Side-chain recognition between a helical minibinder and an FHA domain

The target is an FHA domain-containing protein from Sessilibacter corallicola, and the starting design is a 63-residue binder with three helices. Nothing here is measured experimentally: all structures and effects on binding are computational predictions.

Target sequence: MTVPSVKENLSQWSLVANDSWIKGQRFQLAKGAQTIGRSTDATLTFPSKHLSRLHAEITVSEDFLFVTDLKSANGTFVNGKLINSAKIKPGDHIRFDQFSFVVEGPQNHA

Starting design: SEEEERDLNELYDLMEFAGRNGPTGRTLRRIRRLIRKLRITSPSILQIFNNLMAEHRAMIAAQ

Computed backbone of the complex, before any changes:
């Protein structure tokens, strides 16, 4: 029986910035729903006044990740395509304004 | 508020400037002051700030 901690609530999913001035930085995602935006009220805040205050929501499940646009001004893009919501696989690219990320996630090893 | 929005915009501008041009001690102190004033708790912003601090330390160590 493990004792829960903040680190034990983290998932195997991460966003790795692949452009902009934060290129190379890794942002590990927690289990459950997390918001992306420029507002300090967002779960994952990125420093751009051009993002919507609450831009998108990332929902982390055991085997997959969903991204949902929250009616953002500039849209949310997955692999270059504008989306309302999308299921994400490791290796997919997600863009919120100037911030683009490659998704890292659990490997489905046989 | 208008003041809070101005401070947030300044914070983001300073963080971007520091990231693109290399952080200085003066710039990092202003960033930290704004983080404290705005009561920022976002792990992503704090991680980005910590990386700027680490970059600054590496620049000093290389002098």
């Amino acid at each position: 029986m493990t004792v829960p901690s903040v680190k034990e609530n983290l998932s195997q999913w991460s966003l790795v910035a692949n452009d902009s001035w934060i290129k190379g930085q890794r942002f590990q995602l927690a289990k459950g729903a997390q918001t992306i935006g420029r507002s300090t009220d967002a779960t994952l805040t990125f420093p751009s006044k051009h993002l919507s205050r609450l831009h998108a929501e990332i929902t982390v499940s055991e085997d997959f990740l969903f991204v949902t646009d929250l009616k953002s001004a500039n849209g949310t893009f997955v692999n270059g395509k504008l989306i309302n919501s999308a299921k994400i696989k490791p290796g997919d690219h997600i863009r919120f304004d100037q911030f683009s990320f490659v998704v890292e996630g659990p490997q489905n090893h046989a | 508020s208008e003041e809070e929005e101005r401070d947030l915009n300044e914070l983001y501008d300073l963080m971007e400037f520091a990231g693109r041009n290399g952080p200085t001690g003066r710039t990092l102190r202003r960033i930290r002051r704004l983080i404290r004033k705005l009561r920022i708790t976002s792990p992503s912003i704090l991680q980005i700030f910590n990386n700027l601090m680490a970059e600054h330390r590496a620049m000093i160590a290389a002098q």

The binder's first helix lies along target loops bearing W21, R38, P47, K49 and R53. Its third helix rests on strand residues Q25 to F27 and L44 to F46, while binder S42, in the preceding loop, hydrogen-bonds to the backbone of target T45. Each trial edits the running best and is compared with it.

The first trial is Y12R, in the first helix. The tyrosine hydrogen-bonds to the backbone of target R38 and packs against target R38, T45, P47 and S48. Predicted affinity decreases. Arginine keeps only the P47 contact, and binder N9 and D13 lose hold of target K49. A positive charge probably sits poorly between the target's R38 and K49.

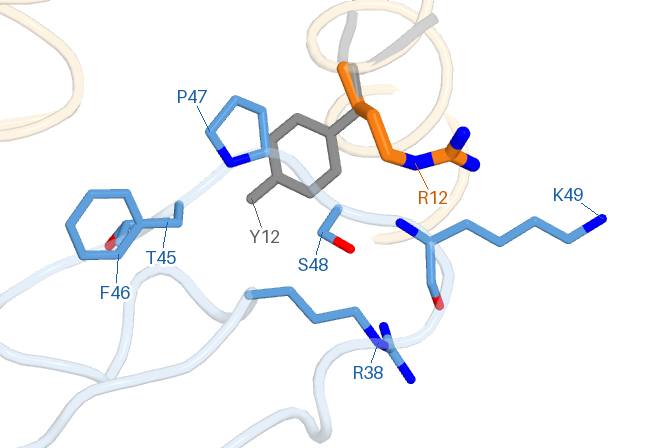
Y12R near target R38, P47 and K49, with the old side chain gray, the new one orange and target residues blue. Dashes in these pictures mark polar contacts in a single prediction; the text counts only contacts that most of the models share.

G19K adds a long side chain farther along that helix, where glycine only grazes target W21. The predicted effect is neutral. Lysine packs on W21 while binder R20 ceases to, so one contact may simply replace another.

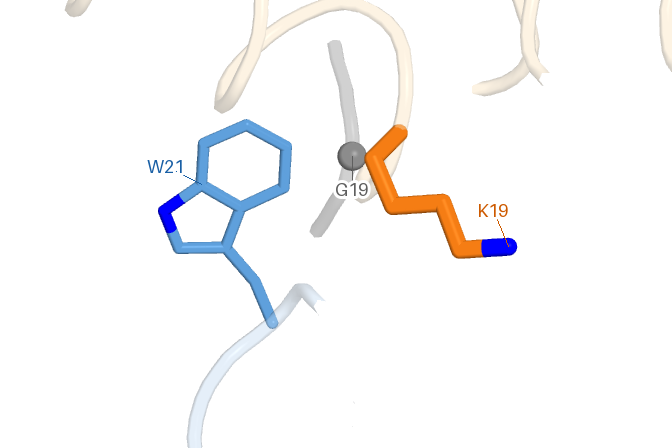
G19K beside target W21.

Near the binder's amino terminus, E5Y removes a glutamate that forms salt bridges with target R38 and R53. The edit is predicted to be harmless, although tyrosine scarcely reaches R38. These ion pairs may contribute little, as is common for charges exposed to water.

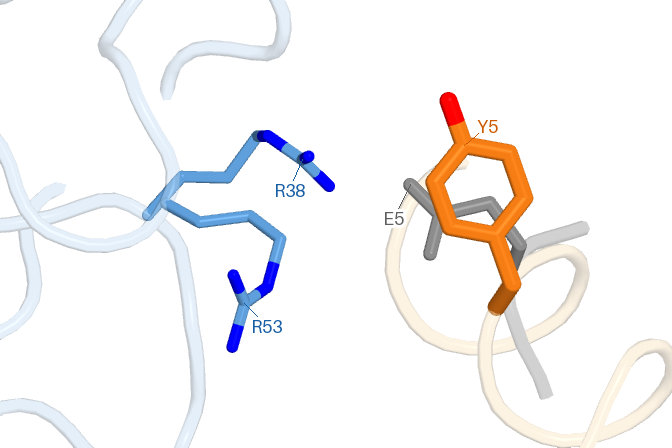
E5Y with target R38 and R53.

S44T alters a third-helix serine that lies against target F27, L44 and F46 and hydrogen-bonds to the backbone of target T45. The modelled interface improves, and T44 joins the running best. Threonine keeps all these contacts, and elsewhere binder R20 gains a hydrogen bond to target Q98. The added methyl group plausibly fits the nonpolar surroundings more snugly without sacrificing the hydroxyl.

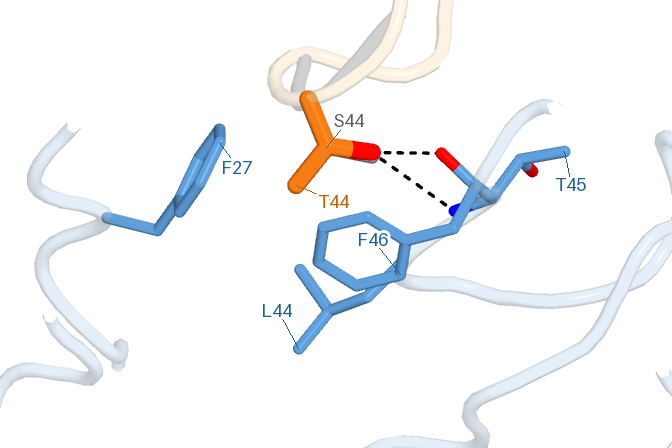
S44T among target F27, L44, T45 and F46.

One helical turn away, I48N replaces an isoleucine nestled among target W21, I22, F27 and P47. Predicted affinity decreases sharply. The complex can no longer be modelled with confidence, so new contacts cannot be described. A polar amide is presumably a poor substitute for hydrocarbon on this hydrophobic patch.

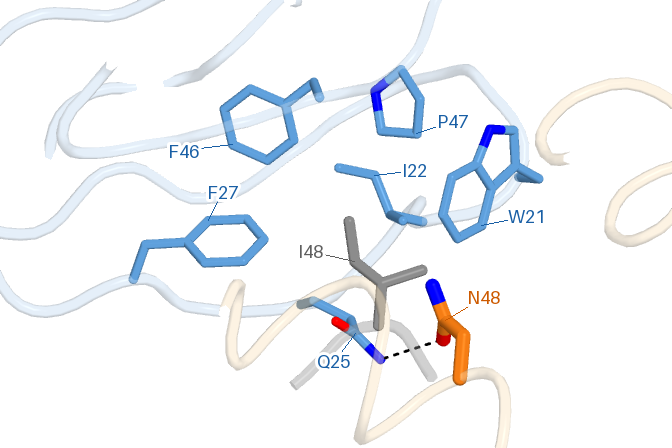
I48N with target W21, I22, F27 and P47.

The next trial pairs E4Y with G19M in the first helix. Binder E4 has no lasting target contact, and G19 only brushes target W21. Together they are predicted to be very harmful. Tyrosine hydrogen-bonds to target T40 and methionine packs on W21, but binder D13, R20 and I45 lose contacts with target K49, Q98 and F46, respectively. The binder may settle differently, and neither edit can be blamed alone.

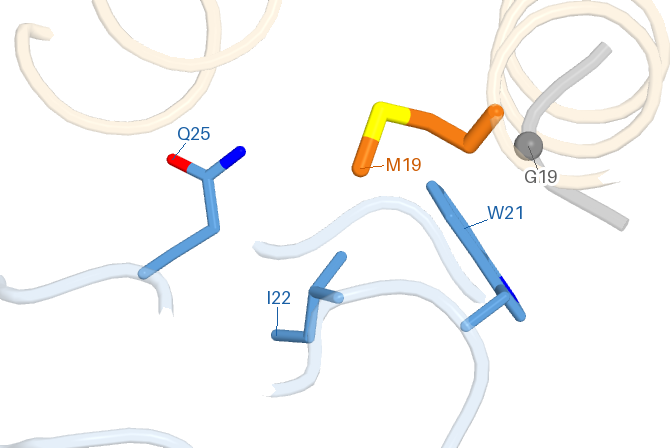
G19M near target W21, I22 and Q25.

L8E and Y12T change neighboring turns of the first helix. The leucine lies at the fringe of target R38 and T40, while the tyrosine bonds to the R38 backbone and packs on target R38, P47 and S48. Predicted affinity increases, and both edits are carried forward. E8 forms a salt bridge with target R53 and hydrogen-bonds to the side chain and backbone of target T40. T12 packs on target P47, S48 and K49, and binder N9 now bonds to target R38, which loses its salt bridge with binder E5. A carboxylate seems suited to this polar loop, but the credit cannot be divided between the edits.

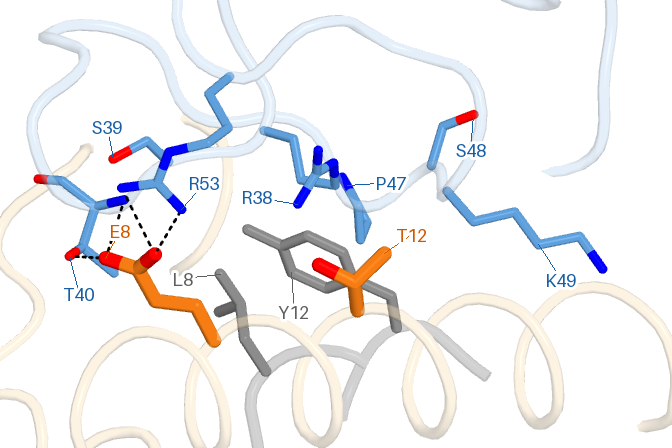
Y12T and L8E with target R38, T40, P47, S48, K49 and R53.

E8H replaces that glutamate, the partner of target T40 and R53. The predicted effect is negative, so E8 stays. Histidine packs on T40 and bonds to the backbone of target R38, but lacks the salt bridge and the hydrogen bonds to T40. A mostly neutral ring apparently cannot stand in for the acid.

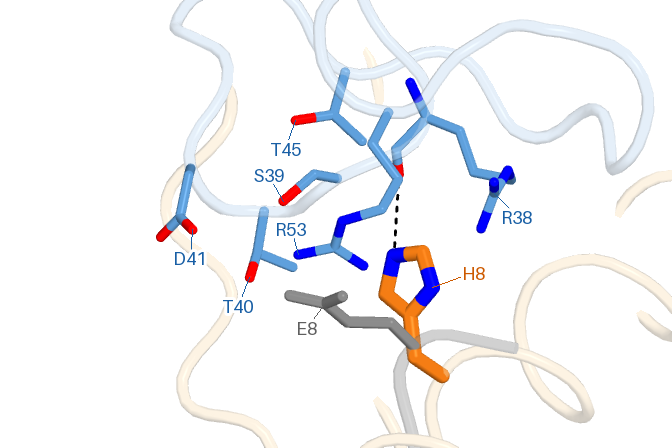
E8H near target R38, T40 and R53.

In the binder's loop, S42R exchanges a serine that now hydrogen-bonds to the backbone of target T43 and T45. The modelled interface deteriorates greatly. Arginine bonds instead to the backbone of target T40, D41 and A42 and packs on T43 and T45, while binder P43 leaves target L44. The small serine probably allows a close approach to the strand that a long side chain disturbs.

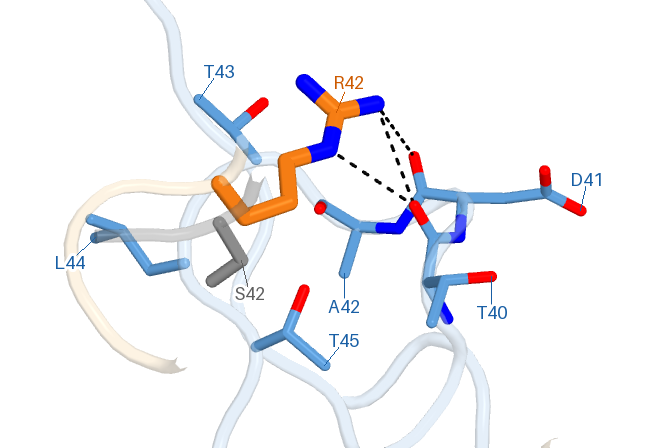
S42R along target residues T40 to T45.

E16F puts an aromatic ring where a first-helix glutamate hydrogen-bonds to target Q98. This is predicted to be harmful. Phenylalanine packs on target W21, but the Q98 bond disappears, as does the bond from binder N9 to target R38. The extra packing seemingly fails to repay the lost polar contacts.

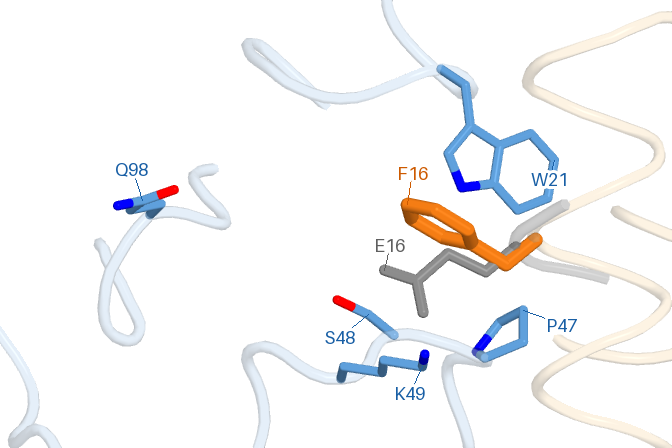
E16F with target W21 and Q98.

E16T and R20M together replace residues that both hydrogen-bond to target Q98, with R20 also lying against target W21. Predicted affinity is essentially unchanged. Threonine bonds to the backbone of target P47, and methionine maintains the packing on W21. The bonds to Q98 thus appear replaceable, perhaps because position 16 finds another polar partner. The pair is not kept.

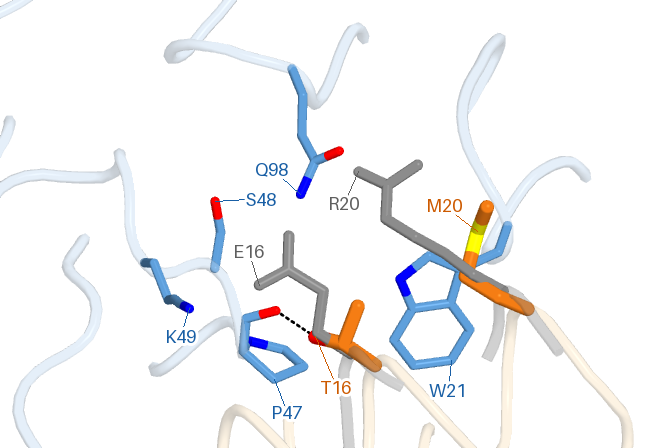
E16T and R20M near target W21, P47 and Q98.

With N9W, tryptophan takes the place of the asparagine that bonds to target R38. The modelled interface holds steady. The ring packs against target R38 and K49, which may offset the missing hydrogen bond.

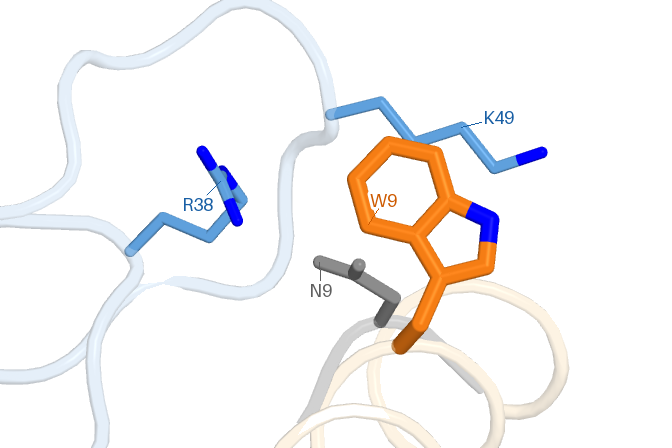
N9W with target R38 and K49.

L38R changes a leucine in the binder's second helix that rests on target T40. The edit is predicted to be helpful and enters the running best. The new arginine makes no persistent target contact, though binder E8 now packs on and bonds to target S39, while also approaching the like charge of target D41. Binder T12 and I45 lose packing on target K49 and F46, respectively. The contacts do not clearly explain the gain.

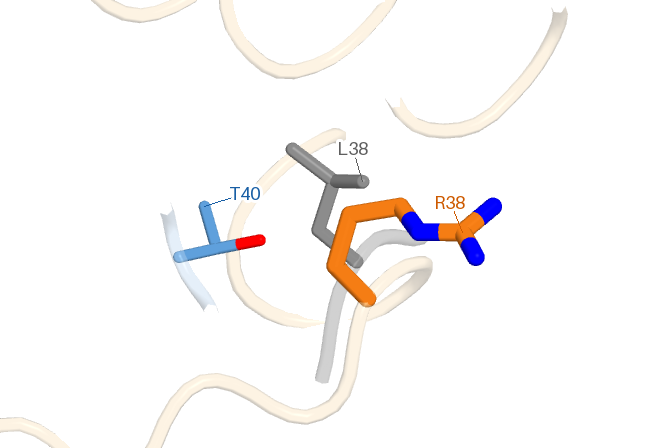
L38R beside target T40.

L11F and R20A come together in the first helix. The leucine just skims target T40, and the arginine packs on target W21 and bonds to target Q98. Predicted affinity decreases. Phenylalanine still only skims T40, and alanine has no stable partner. Some contacts appear elsewhere, but binder S42, P43 and I45 lose interactions with target L44 and T45. Uncovering W21 or loosening the hold on this strand could be responsible, and the edits' effects cannot be separated.

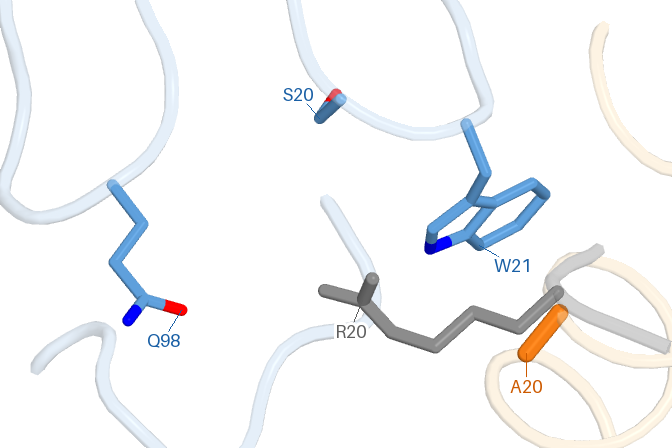
R20A near target S20, W21 and Q98.

E8D shortens the acid that bonds to target S39 and T40 and pairs with target R53. The predicted effect is negligible, and E8 is retained. Aspartate gives up the S39 hydrogen bond but preserves the T40 bonds and the salt bridge. Set beside the histidine result, this suggests that the carboxylate matters more than its exact reach.

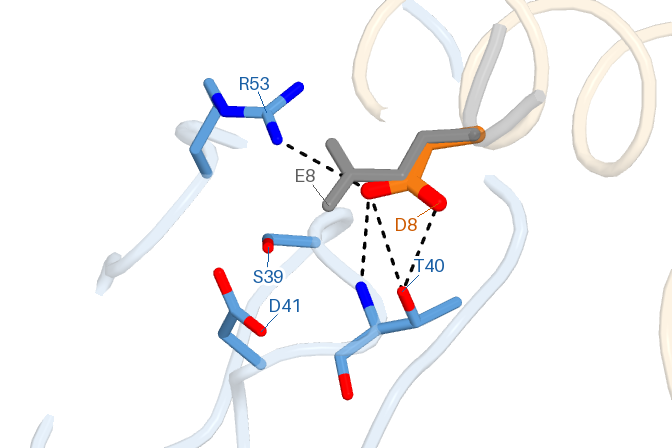
E8D with target S39, T40, D41 and R53.

R20W replaces the arginine that touches target W21 and bonds to target Q98. The modelled interface neither improves nor deteriorates appreciably. Tryptophan packs on target S20 and W21 without bonding to Q98. As with methionine, a large side chain against W21 seems sufficient.

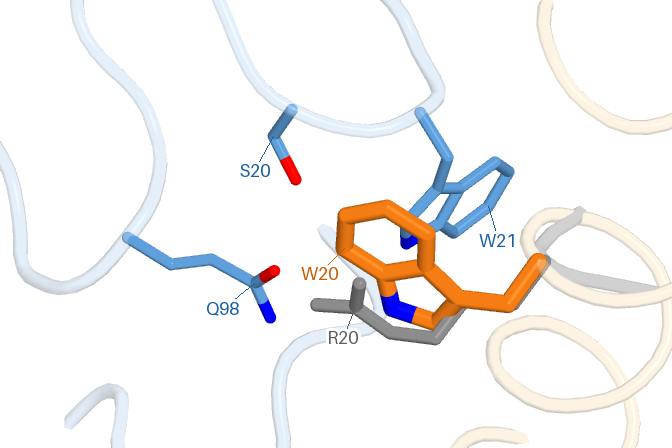
R20W near target S20, W21 and Q98.

The best design overall carries L8E, Y12T, L38R and S44T. Its interface is modelled with confidence, and its predicted affinity is far above that of the starting design.

Final design: SEEEERDENELTDLMEFAGRNGPTGRTLRRIRRLIRKRRITSPTILQIFNNLMAEHRAMIAAQ

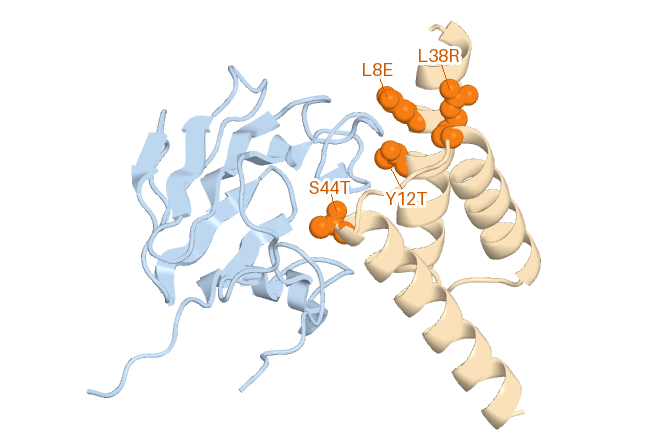
The final complex, with the target pale blue, the binder pale orange and side chains that differ from the start as orange spheres.

For this target, the predictions favor a close-fitting third helix. Binder position 48 needs a hydrophobic side chain such as isoleucine against target W21, I22, F27 and P47. Threonine at position 44 combines packing with a bond to the backbone of target T45, and a small serine at position 42 bonds to the same backbone. Binder Q47 and N51 extend the interface to target R26 and Q25, though neither is varied here.

On the first helix, the predictions favor an acid at position 8, facing target T40 and R53, accompanied by threonine at position 12. Position 16 appears to prefer a polar side chain and position 20 a large one against target W21, while positions 5 and 9 tolerate the aromatic residues tried. In the second helix, arginine is favored over leucine at position 38, for unclear reasons. The edits predicted to be most worth avoiding are asparagine at 48, arginine at 42 and the pairing of E4Y with G19M, followed by arginine at 12, histidine at 8, phenylalanine at 16 and the pairing of L11F with R20A.